The nanobody covered a patch of Aspergillus fumigatus riboflavin kinase where two helical segments, several strands and the neighbouring loops come together, presenting a mixture of hydrophobic, aromatic and charged side chains.

Target sequence: MRPDGPRDPVAGPDSGPEPPYPVRLSGPVIKGFGRGSKELGIPTANIPAEGLEEYPDLQVGVYYGVVALDPAKFQYQEGQGSTSTSSTGGAEAAVLPAVLSIGYNPFYKNKTKSIEIHIMPPLSSPSPTADGAGEVKFHKLPDFYGTQLKLLILGYIRPEYDYVSLEALIEDIRVDCEVARKSLQRPAYACYIDGDEKECSDVVREQRRWLVTF

Starting nanobody: QVQLVESGGGLVQAGGSLRLSCAASGSGYLVIFMGWYRQAPGKERELVAAISVLGRTTYADSVKGRFTISRDNAKNTVYLQMNSLKPEDTAVYYCNFDVVSQKGSIFKSIDYWGKGTPVTVSS

Folding the sequences together gives this model.
């Protein structure tokens, strides 16, 4: 059941991800969303779920992390911040914050898990959900279906809930996005996006190197 | 599974009115978006009218002022009131629902389409 009361503003320990995180997943972006995800303000990318077999204890629910897309096909260059022309030039993959769901798709008879990833603007951008405008502003992403995506899951936000209304679901999704962004802004997590922070450990830098190497 | 059942189509003289309805069956989903599309012979399917969960409506220019979309959230039903019908409104009208899992851990929506209900406007 959905808890009453205010939600925690961040998820996971301030000192950084703890096992099983980070969780590494990758795969081609496959077609998986209709028009309604845009109306919710959360367009998503779907990737194959076979990699979840390595993590049998991972719960269904909502998570946060960071993603990179194959730069050969990704044209998201506007904005600034963690788009990485400064680290290797214009060819290196940009690392973006993400909120995602892992769950069973109830529209299929077979219990098929799915991974639905909402790619968010860089952390340096103003949070669109904090402005009260109600919509996440997308830079016009290119046609990225079939593009390889790499994901590091860094923490767990919440389990599945049964929602009595779409308004309640939309509100929780907006909070999920805020929790993801605030969680990733903590120093031990921001290293996964920037990679240049003094406080980044060699372990975090190795994980980020995996993330951006296609 | 979600199934959509349209009703209200038929033959009508120019200047007349029809009211289409479309009900969604099944459980375990929340409706995000409901709409009506139409397809005349030899033409592409086009949006006629749509209504979102927030109540925002969209109309094709060709039907503004004549058609009104509305919904009954309790019945998961969408309506299209079609007034001042013209022969160019003749088409098969398709109901379209976008839905999401009621559990909300999945950020994915999916489209469902009705089988269509024919509307013929005679001159």

Residues are numbered sequentially along each chain, not by an antibody scheme. Every structure and outcome here was a computed prediction, and none was measured in a laboratory. Each step applied mutations to the incumbent, the best design up to that point, and was compared with it.

The first step was p.Phe107Leu, in CDR3, where the binder's ring lay among target Ile42, Thr44, Val62, Val99, Leu100, Ser101 and Ile173. The change seemed not to matter for predicted binding, and the starting design stayed. Leucine only grazed target Thr44, while binder Ile110 picked up target Phe33. The contacts did not explain why losing so much packing cost so little.

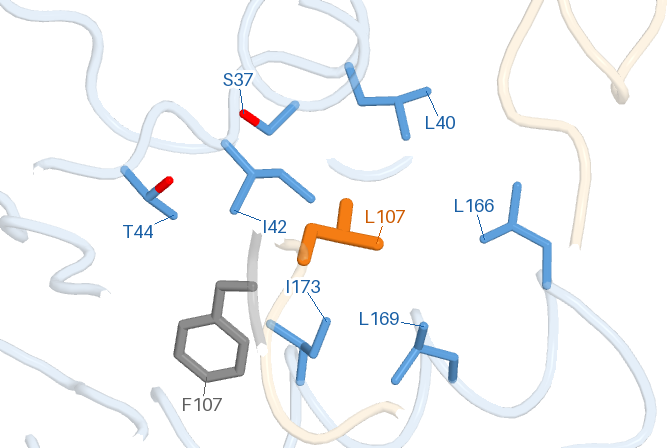
Binder p.Phe107Leu near target Ile42, Thr44 and Ile173, with the old side chain gray, the new one orange and target residues blue. Here and below, any dashes link polar atoms that lie close in one sampled model; a bond that most other predictions lack is treated as absent in the text.

Next came p.Phe33Glu + p.Lys108Arg. Binder Phe33, in CDR1, had rested against target Arg35 and Glu39, and Lys108, in CDR3, against target Glu116. The pair was predicted to be binding-neutral and was not kept. The new glutamate sat near the like charge of target Glu39, while the arginine touched target Asn105 and hydrogen-bonded to Ser114 and Glu116. Repulsion at one site may have offset gains at the other.

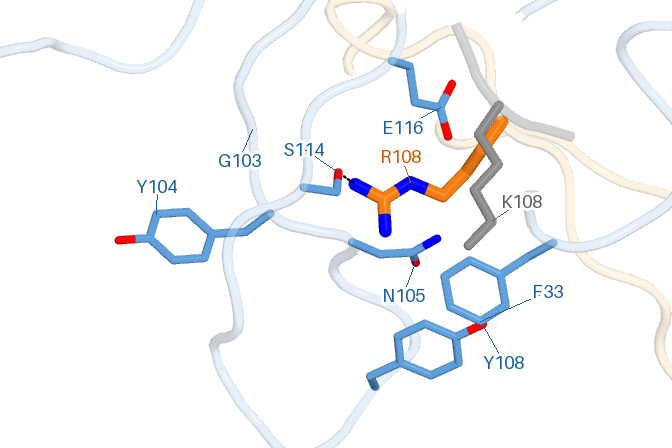
Binder p.Lys108Arg with target Asn105, Ser114 and Glu116.

The mutations p.Tyr29Lys + p.Val99Gln replaced a CDR1 and a CDR3 residue that both leaned on target Phe107. The computed binding call was a loss, so the incumbent stood. Lysine merely brushed target Tyr163 and Val164, and glutamine found no lasting partner. Binder Tyr112 also left target Phe107, and binder Gln102 lost its backbone pairing with target Tyr163. Polar side chains probably made poor cover for the target's aromatic ring, though the two effects could not be separated.

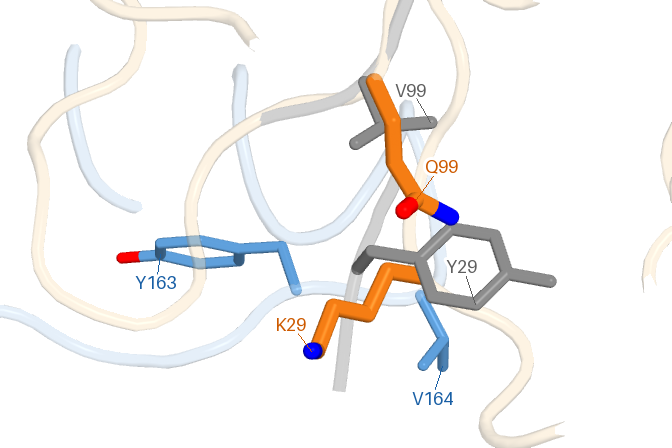
Binder p.Tyr29Lys + p.Val99Gln near target Tyr163 and Val164, with the old binder laid onto the new pose.

With p.Ile110Met, another CDR3 neighbour of target Phe107 was changed. The predicted call was that it did nothing to binding, and it was set aside. Methionine kept that contact and also reached target Phe33 and Tyr108. A flexible hydrophobic chain apparently suited these aromatics, but the wider reach brought no advantage.

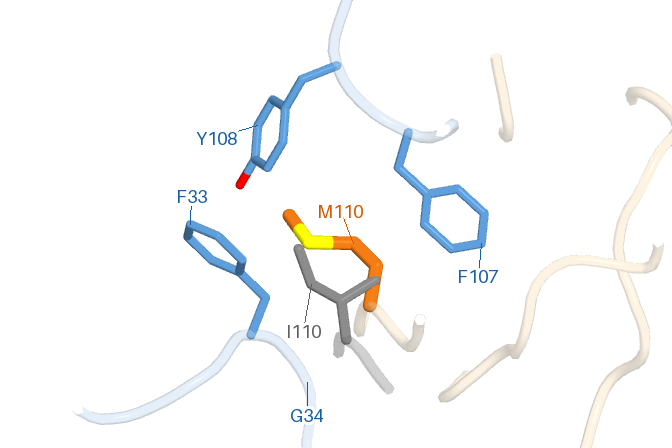
Binder p.Ile110Met among target Phe33, Phe107 and Tyr108.

The step p.Asp98Pro + p.Ser105Arg altered two polar CDR3 residues. Asp98 had hydrogen-bonded to the backbone of target Arg35 and Gly36, and Ser105 to target Ser101 and Glu160. When the pair was introduced, predicted binding was greatly weakened, and it was rejected. No reliable pose emerged, so no new contacts could be read. Proline cannot replace aspartate's hydrogen bonds and arginine needs far more room than serine, so either could have been responsible.

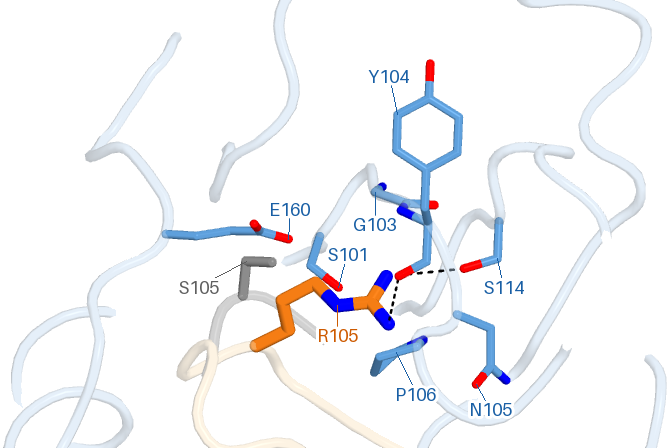
Binder p.Ser105Arg with target Ser101, Tyr104 and Glu160.

What was modelled next was p.Gln102Arg, at a CDR3 position hydrogen-bonded to the backbone of target Tyr163. It appeared to leave predicted binding unaffected, and the incumbent remained. Arginine preserved those bonds and added a salt bridge to target Asp162, while binder Lys108 formed one with target Glu116. Such surface charge pairs may have gained little over contact with water.

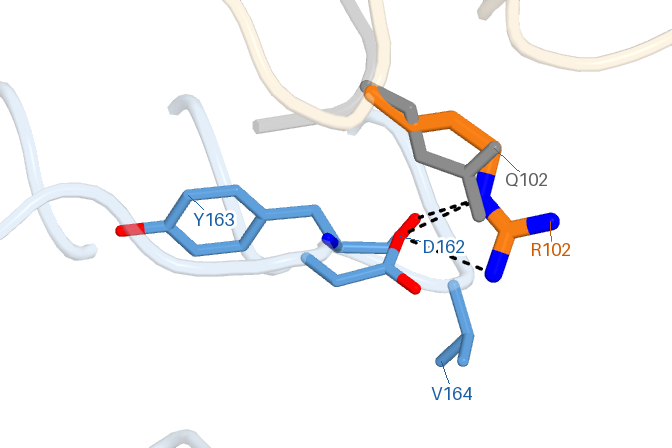
Binder p.Gln102Arg beside target Asp162, Tyr163 and Val164.

In p.Gly104Thr + p.Tyr112Lys, both in CDR3, the glycine's backbone had bonded to target Arg158 and the tyrosine had touched target Phe107. Together they seemed to make no difference to predicted binding and were not retained. Threonine paired with the backbone of target Tyr161 and met Tyr163 and Leu169, whereas lysine held no stable contact. There was evidently room for a small side chain at 104, although gains and losses may have cancelled.

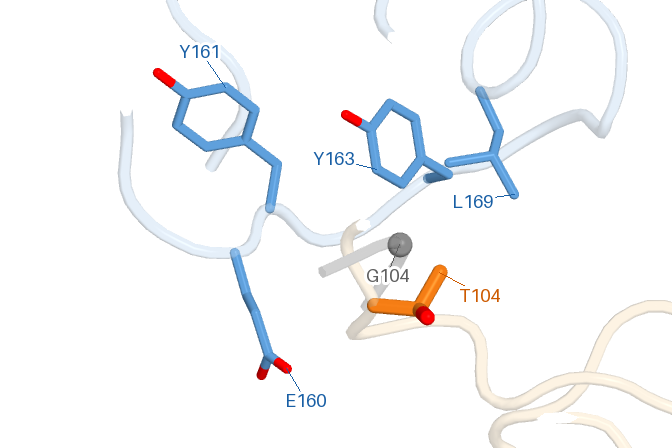
Binder p.Gly104Thr near target Tyr161, Tyr163 and Leu169.

The single mutation p.Tyr112Met again removed the binder ring that lay against target Phe107. It was binding-neutral in the prediction and was not carried forward. Methionine made no persistent contact with the target, suggesting that this tyrosine had contributed little.

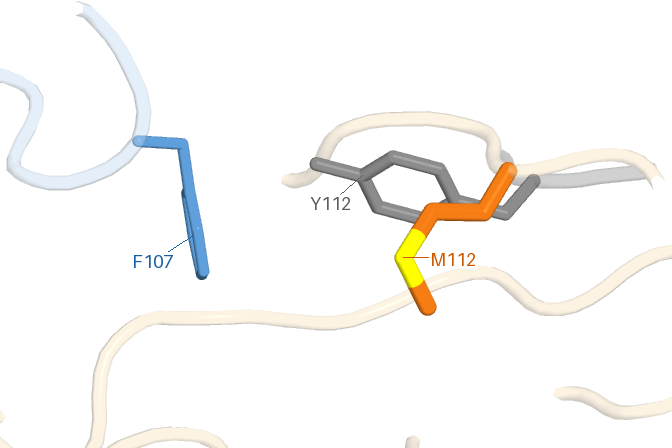
Binder p.Tyr112Met near target Phe107.

Then p.Ser105Ala + p.Tyr112Pro replaced the serine bonded to target Ser101 and Glu160, along with the same tyrosine beside target Phe107. The computed binding call was a gain, and this design became the incumbent. Alanine touched target Val62 and its backbone bonded to Arg158, while proline had no consistent target partner. Binder Ile106 now reached target Thr44 and Val99, and binder Ser52 hydrogen-bonded to target Glu39. Losing the hydroxyl may have let the loop settle differently against the strands, but proline could also have shaped it, and neither mutation was tested alone.

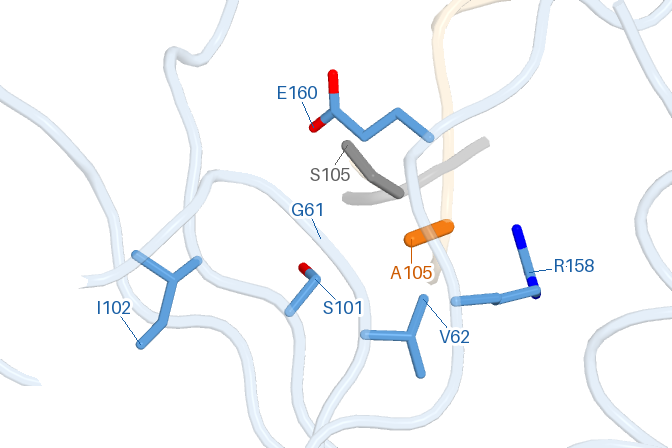
Binder p.Ser105Ala with target Val62, Ser101, Arg158 and Glu160.

The pair p.Ile32Leu + p.Ile106Thr changed two isoleucines. The first, in CDR1, had contacted target Gly36, Leu40 and Leu166, and the second, in CDR3, target Thr44, Val99, Leu100 and Ser101. The prediction was reduced binding, and the pair was dropped. Leucine kept only target Leu166, threonine met only Val62, and binder Leu54 and Phe107 both lost target Leu40. An altered shape at one site and a smaller, more polar residue at the other probably loosened the hydrophobic fit.

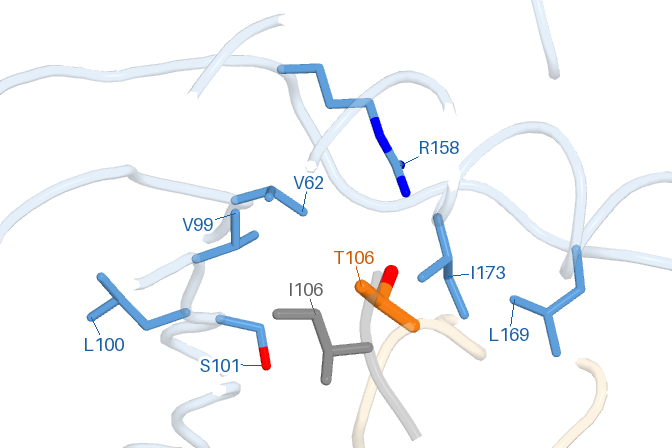
Binder p.Ile106Thr with target Val62, Val99, Leu100 and Ser101.

The mutation p.Ala105Gly removed the methyl group from a binder residue that touched target Val62 and bonded through its backbone to Arg158. On its introduction, predicted binding improved, making this the new incumbent. Glycine kept the Arg158 bond, and neighbouring binder Ile106 gained a backbone hydrogen bond to target Ser101 and contact with Ile117. Glycine's small size and backbone freedom probably helped seat that isoleucine.

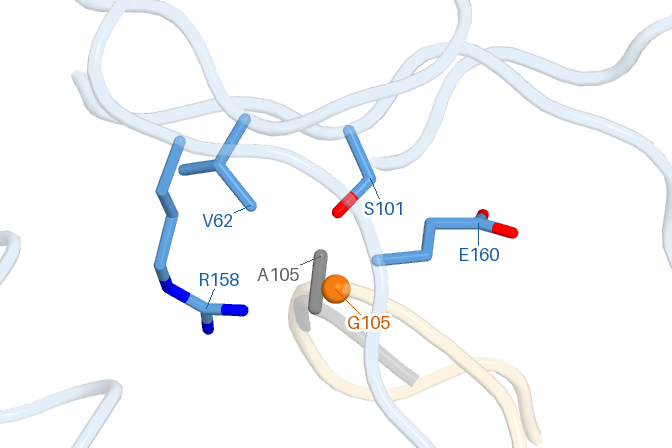
Binder p.Ala105Gly with target Val62, Ser101 and Arg158.

The following model carried p.Phe107Arg. By now the binder's ring occupied a pocket lined by target Ser37, Leu40, Ile42, Leu169, Ile170 and Ile173. The mutation appeared to impair predicted binding and was discarded. Arginine hydrogen-bonded to target Ser37 and touched Thr44 but gave up the hydrophobic walls, and binder Ile106 lost its bond to target Ser101. A charged group was probably a poor match for so oily a pocket.

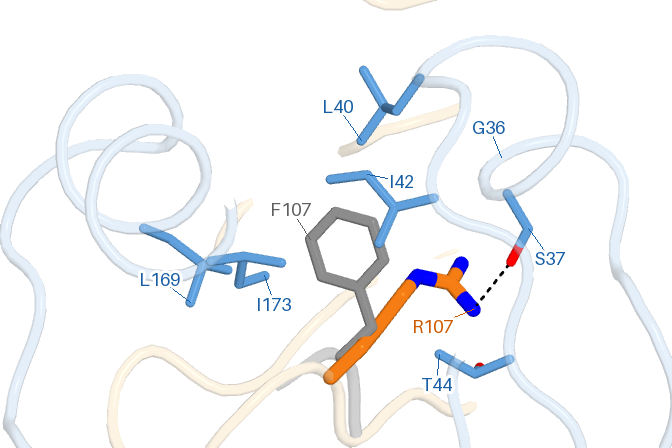
Binder p.Phe107Arg with target Ser37, Leu40, Thr44 and Ile173.

The mutation p.Phe107Leu was then revisited, with the binder's ring starting from that same pocket. It seemed to have no bearing on predicted binding, and phenylalanine stayed. Leucine retained target Ser37, Leu40, Leu169 and Ile173, though not Ile42 or Ile170. Set beside the arginine result, this suggested that hydrophobic character mattered more here than aromaticity.

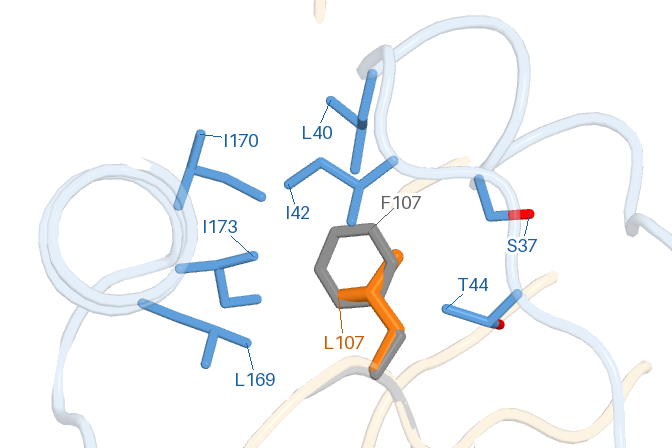
Binder p.Phe107Leu among target Ser37, Leu40, Leu169 and Ile173.

In p.Asp98Tyr + p.Val99Pro, the binder's aspartate had been bonded to the backbone of target Gly36 and its valine had rested on target Phe107. The pair was a large loss for predicted binding and was rejected. The complex could not be placed with confidence. Both designs lacking Asp98 had ended this way, hinting that it anchored the loop, but each also introduced a proline that could have distorted CDR3.

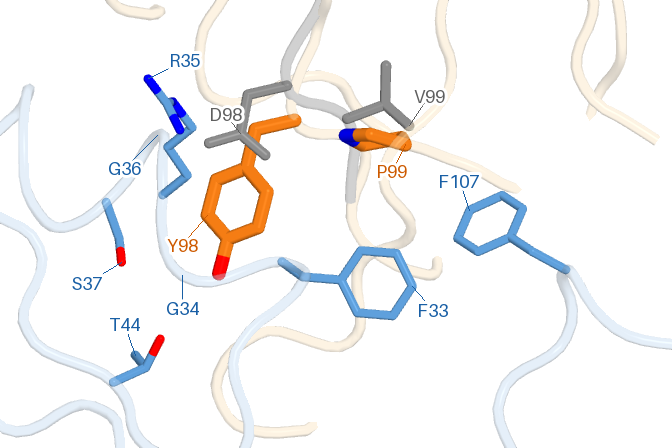
Binder p.Asp98Tyr + p.Val99Pro near target Arg35, Gly36 and Phe107.

The step p.Ser101Asn + p.Lys108Leu replaced a CDR3 serine lying against target Pro106 and Phe107, and a lysine that salt-bridged target Glu160, bonded to the Tyr104 backbone and touched Glu116. The computed binding call was a large loss, leaving the incumbent in place. Asparagine kept only target Pro106, and leucine lay against Gly103 and Glu116 without either polar bond. Removing a positive charge between two glutamates was a plausible cause, though asparagine may have shared the blame.

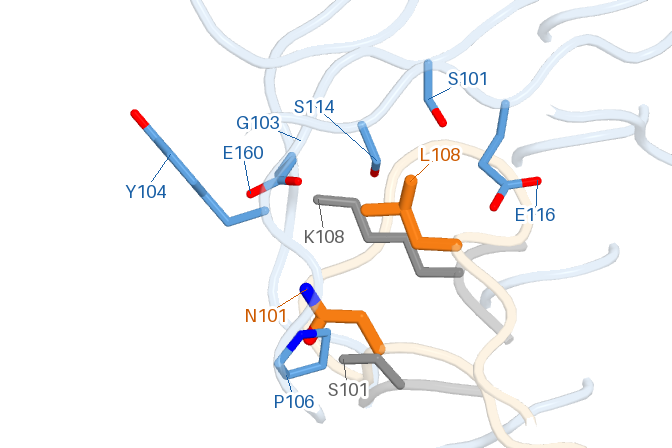
Binder p.Ser101Asn + p.Lys108Leu with target Pro106, Glu116 and Glu160.

With p.Gly104Asn + p.Lys108Tyr, the same lysine, bonded to target Tyr104 and Glu160, was replaced along with a glycine now paired with the backbone of target Tyr161. The predicted call was sharply reduced binding, and neither mutation was kept. Asparagine bonded to target Tyr104 and Glu160 instead, tyrosine lay along target Asn105, Pro106 and Phe107, and binder Gly105 lost target Arg158. The loop seemed to have been displaced. Loss of the charge at 108 again fitted the result but was not isolated.

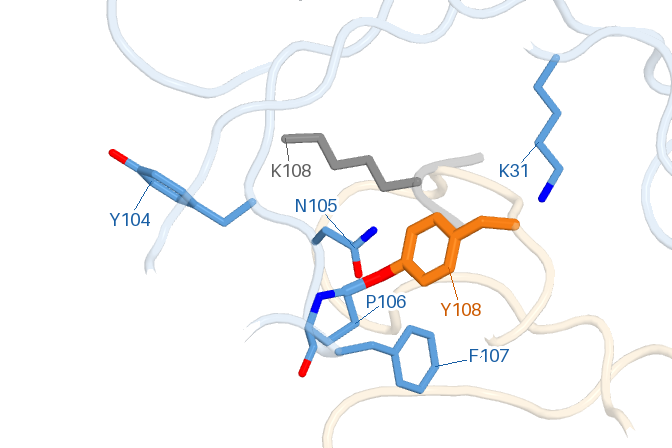
Binder p.Lys108Tyr beside target Asn105, Pro106 and Phe107, with the old binder laid onto the new pose.

The pair p.Ile32Asn + p.Ile106Asn returned to the two isoleucines. Binder Ile32 touched target Gly36, Leu40 and Leu166, while Ile106 lay among target Thr44, Val99, Leu100, Glu116, Ile117 and Ile173 and bonded to Ser101. With these mutations, predicted binding was much weaker, and the incumbent held. Asn32 kept only target Leu166, and Asn106 exchanged its surroundings for a hydrogen-bonded contact with target His118. Amides probably could not replace hydrophobic packing, although these two positions were only ever changed together.

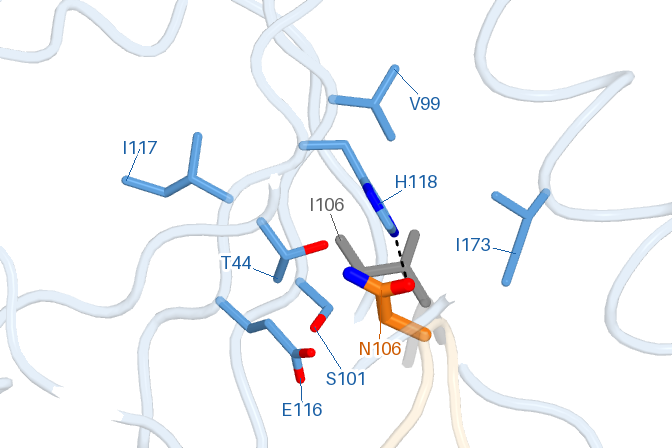
Binder p.Ile106Asn with target Thr44, Val99, Ile117 and His118.

Also modelled was p.Gly104Ala, alone, at the binder residue paired with the backbone of target Tyr161. It appeared to enhance predicted binding and became the incumbent. Alanine kept the same bond and added no contact, so the contacts did not explain the gain. The methyl group may have steadied the loop in its bound shape.

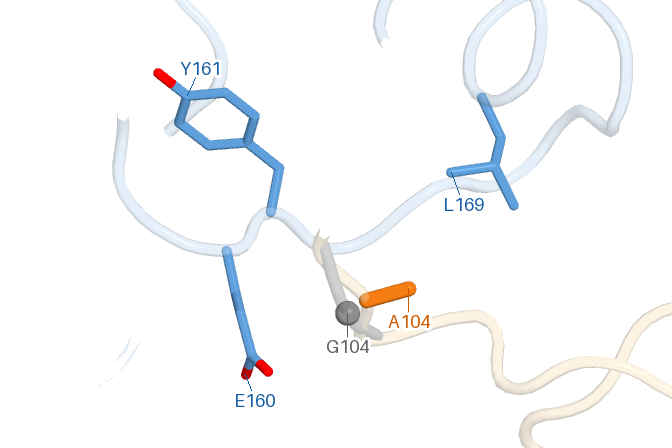
Binder p.Gly104Ala near target Glu160, Tyr161 and Leu169.

That design was the best overall, differing from the start by p.Gly104Ala + p.Ser105Gly + p.Tyr112Pro. Its predicted binding was far better than the starting nanobody's, although the modelled interface was only moderately confident.

Final nanobody: QVQLVESGGGLVQAGGSLRLSCAASGSGYLVIFMGWYRQAPGKERELVAAISVLGRTTYADSVKGRFTISRDNAKNTVYLQMNSLKPEDTAVYYCNFDVVSQKAGIFKSIDPWGKGTPVTVSS

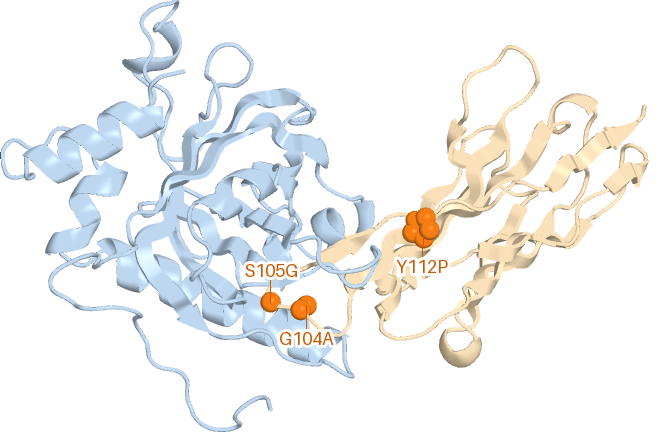
The whole final complex, with the target pale blue, the binder pale orange and side chains that differ from the start as orange spheres.

For this target, the predictions favored an interface carried mainly by CDR3. Binder position 107 wanted phenylalanine or leucine in the pocket around target Leu40, Leu169 and Ile173, and isoleucine suited 106 against the target's strands. Small residues served best just before them, with alanine at 104 and glycine at 105 bonding through their backbones to target Tyr161 and Arg158. Paired mutations gave less certain support for keeping binder Asp98 beside target Gly36, a positive charge at 108 near target Glu116 and Glu160, Ile32 against target Leu40 and Leu166, and Tyr29 and Val99 around target Phe107. Binder positions 102, 110 and 112 tolerated change. The predictions argued against a positive charge at 107 and, more tentatively, against polar replacements for the isoleucines at 32 and 106, proline at 98 or 99, and a bulky residue at 105. Extra contacts alone were no dependable sign of better predicted binding.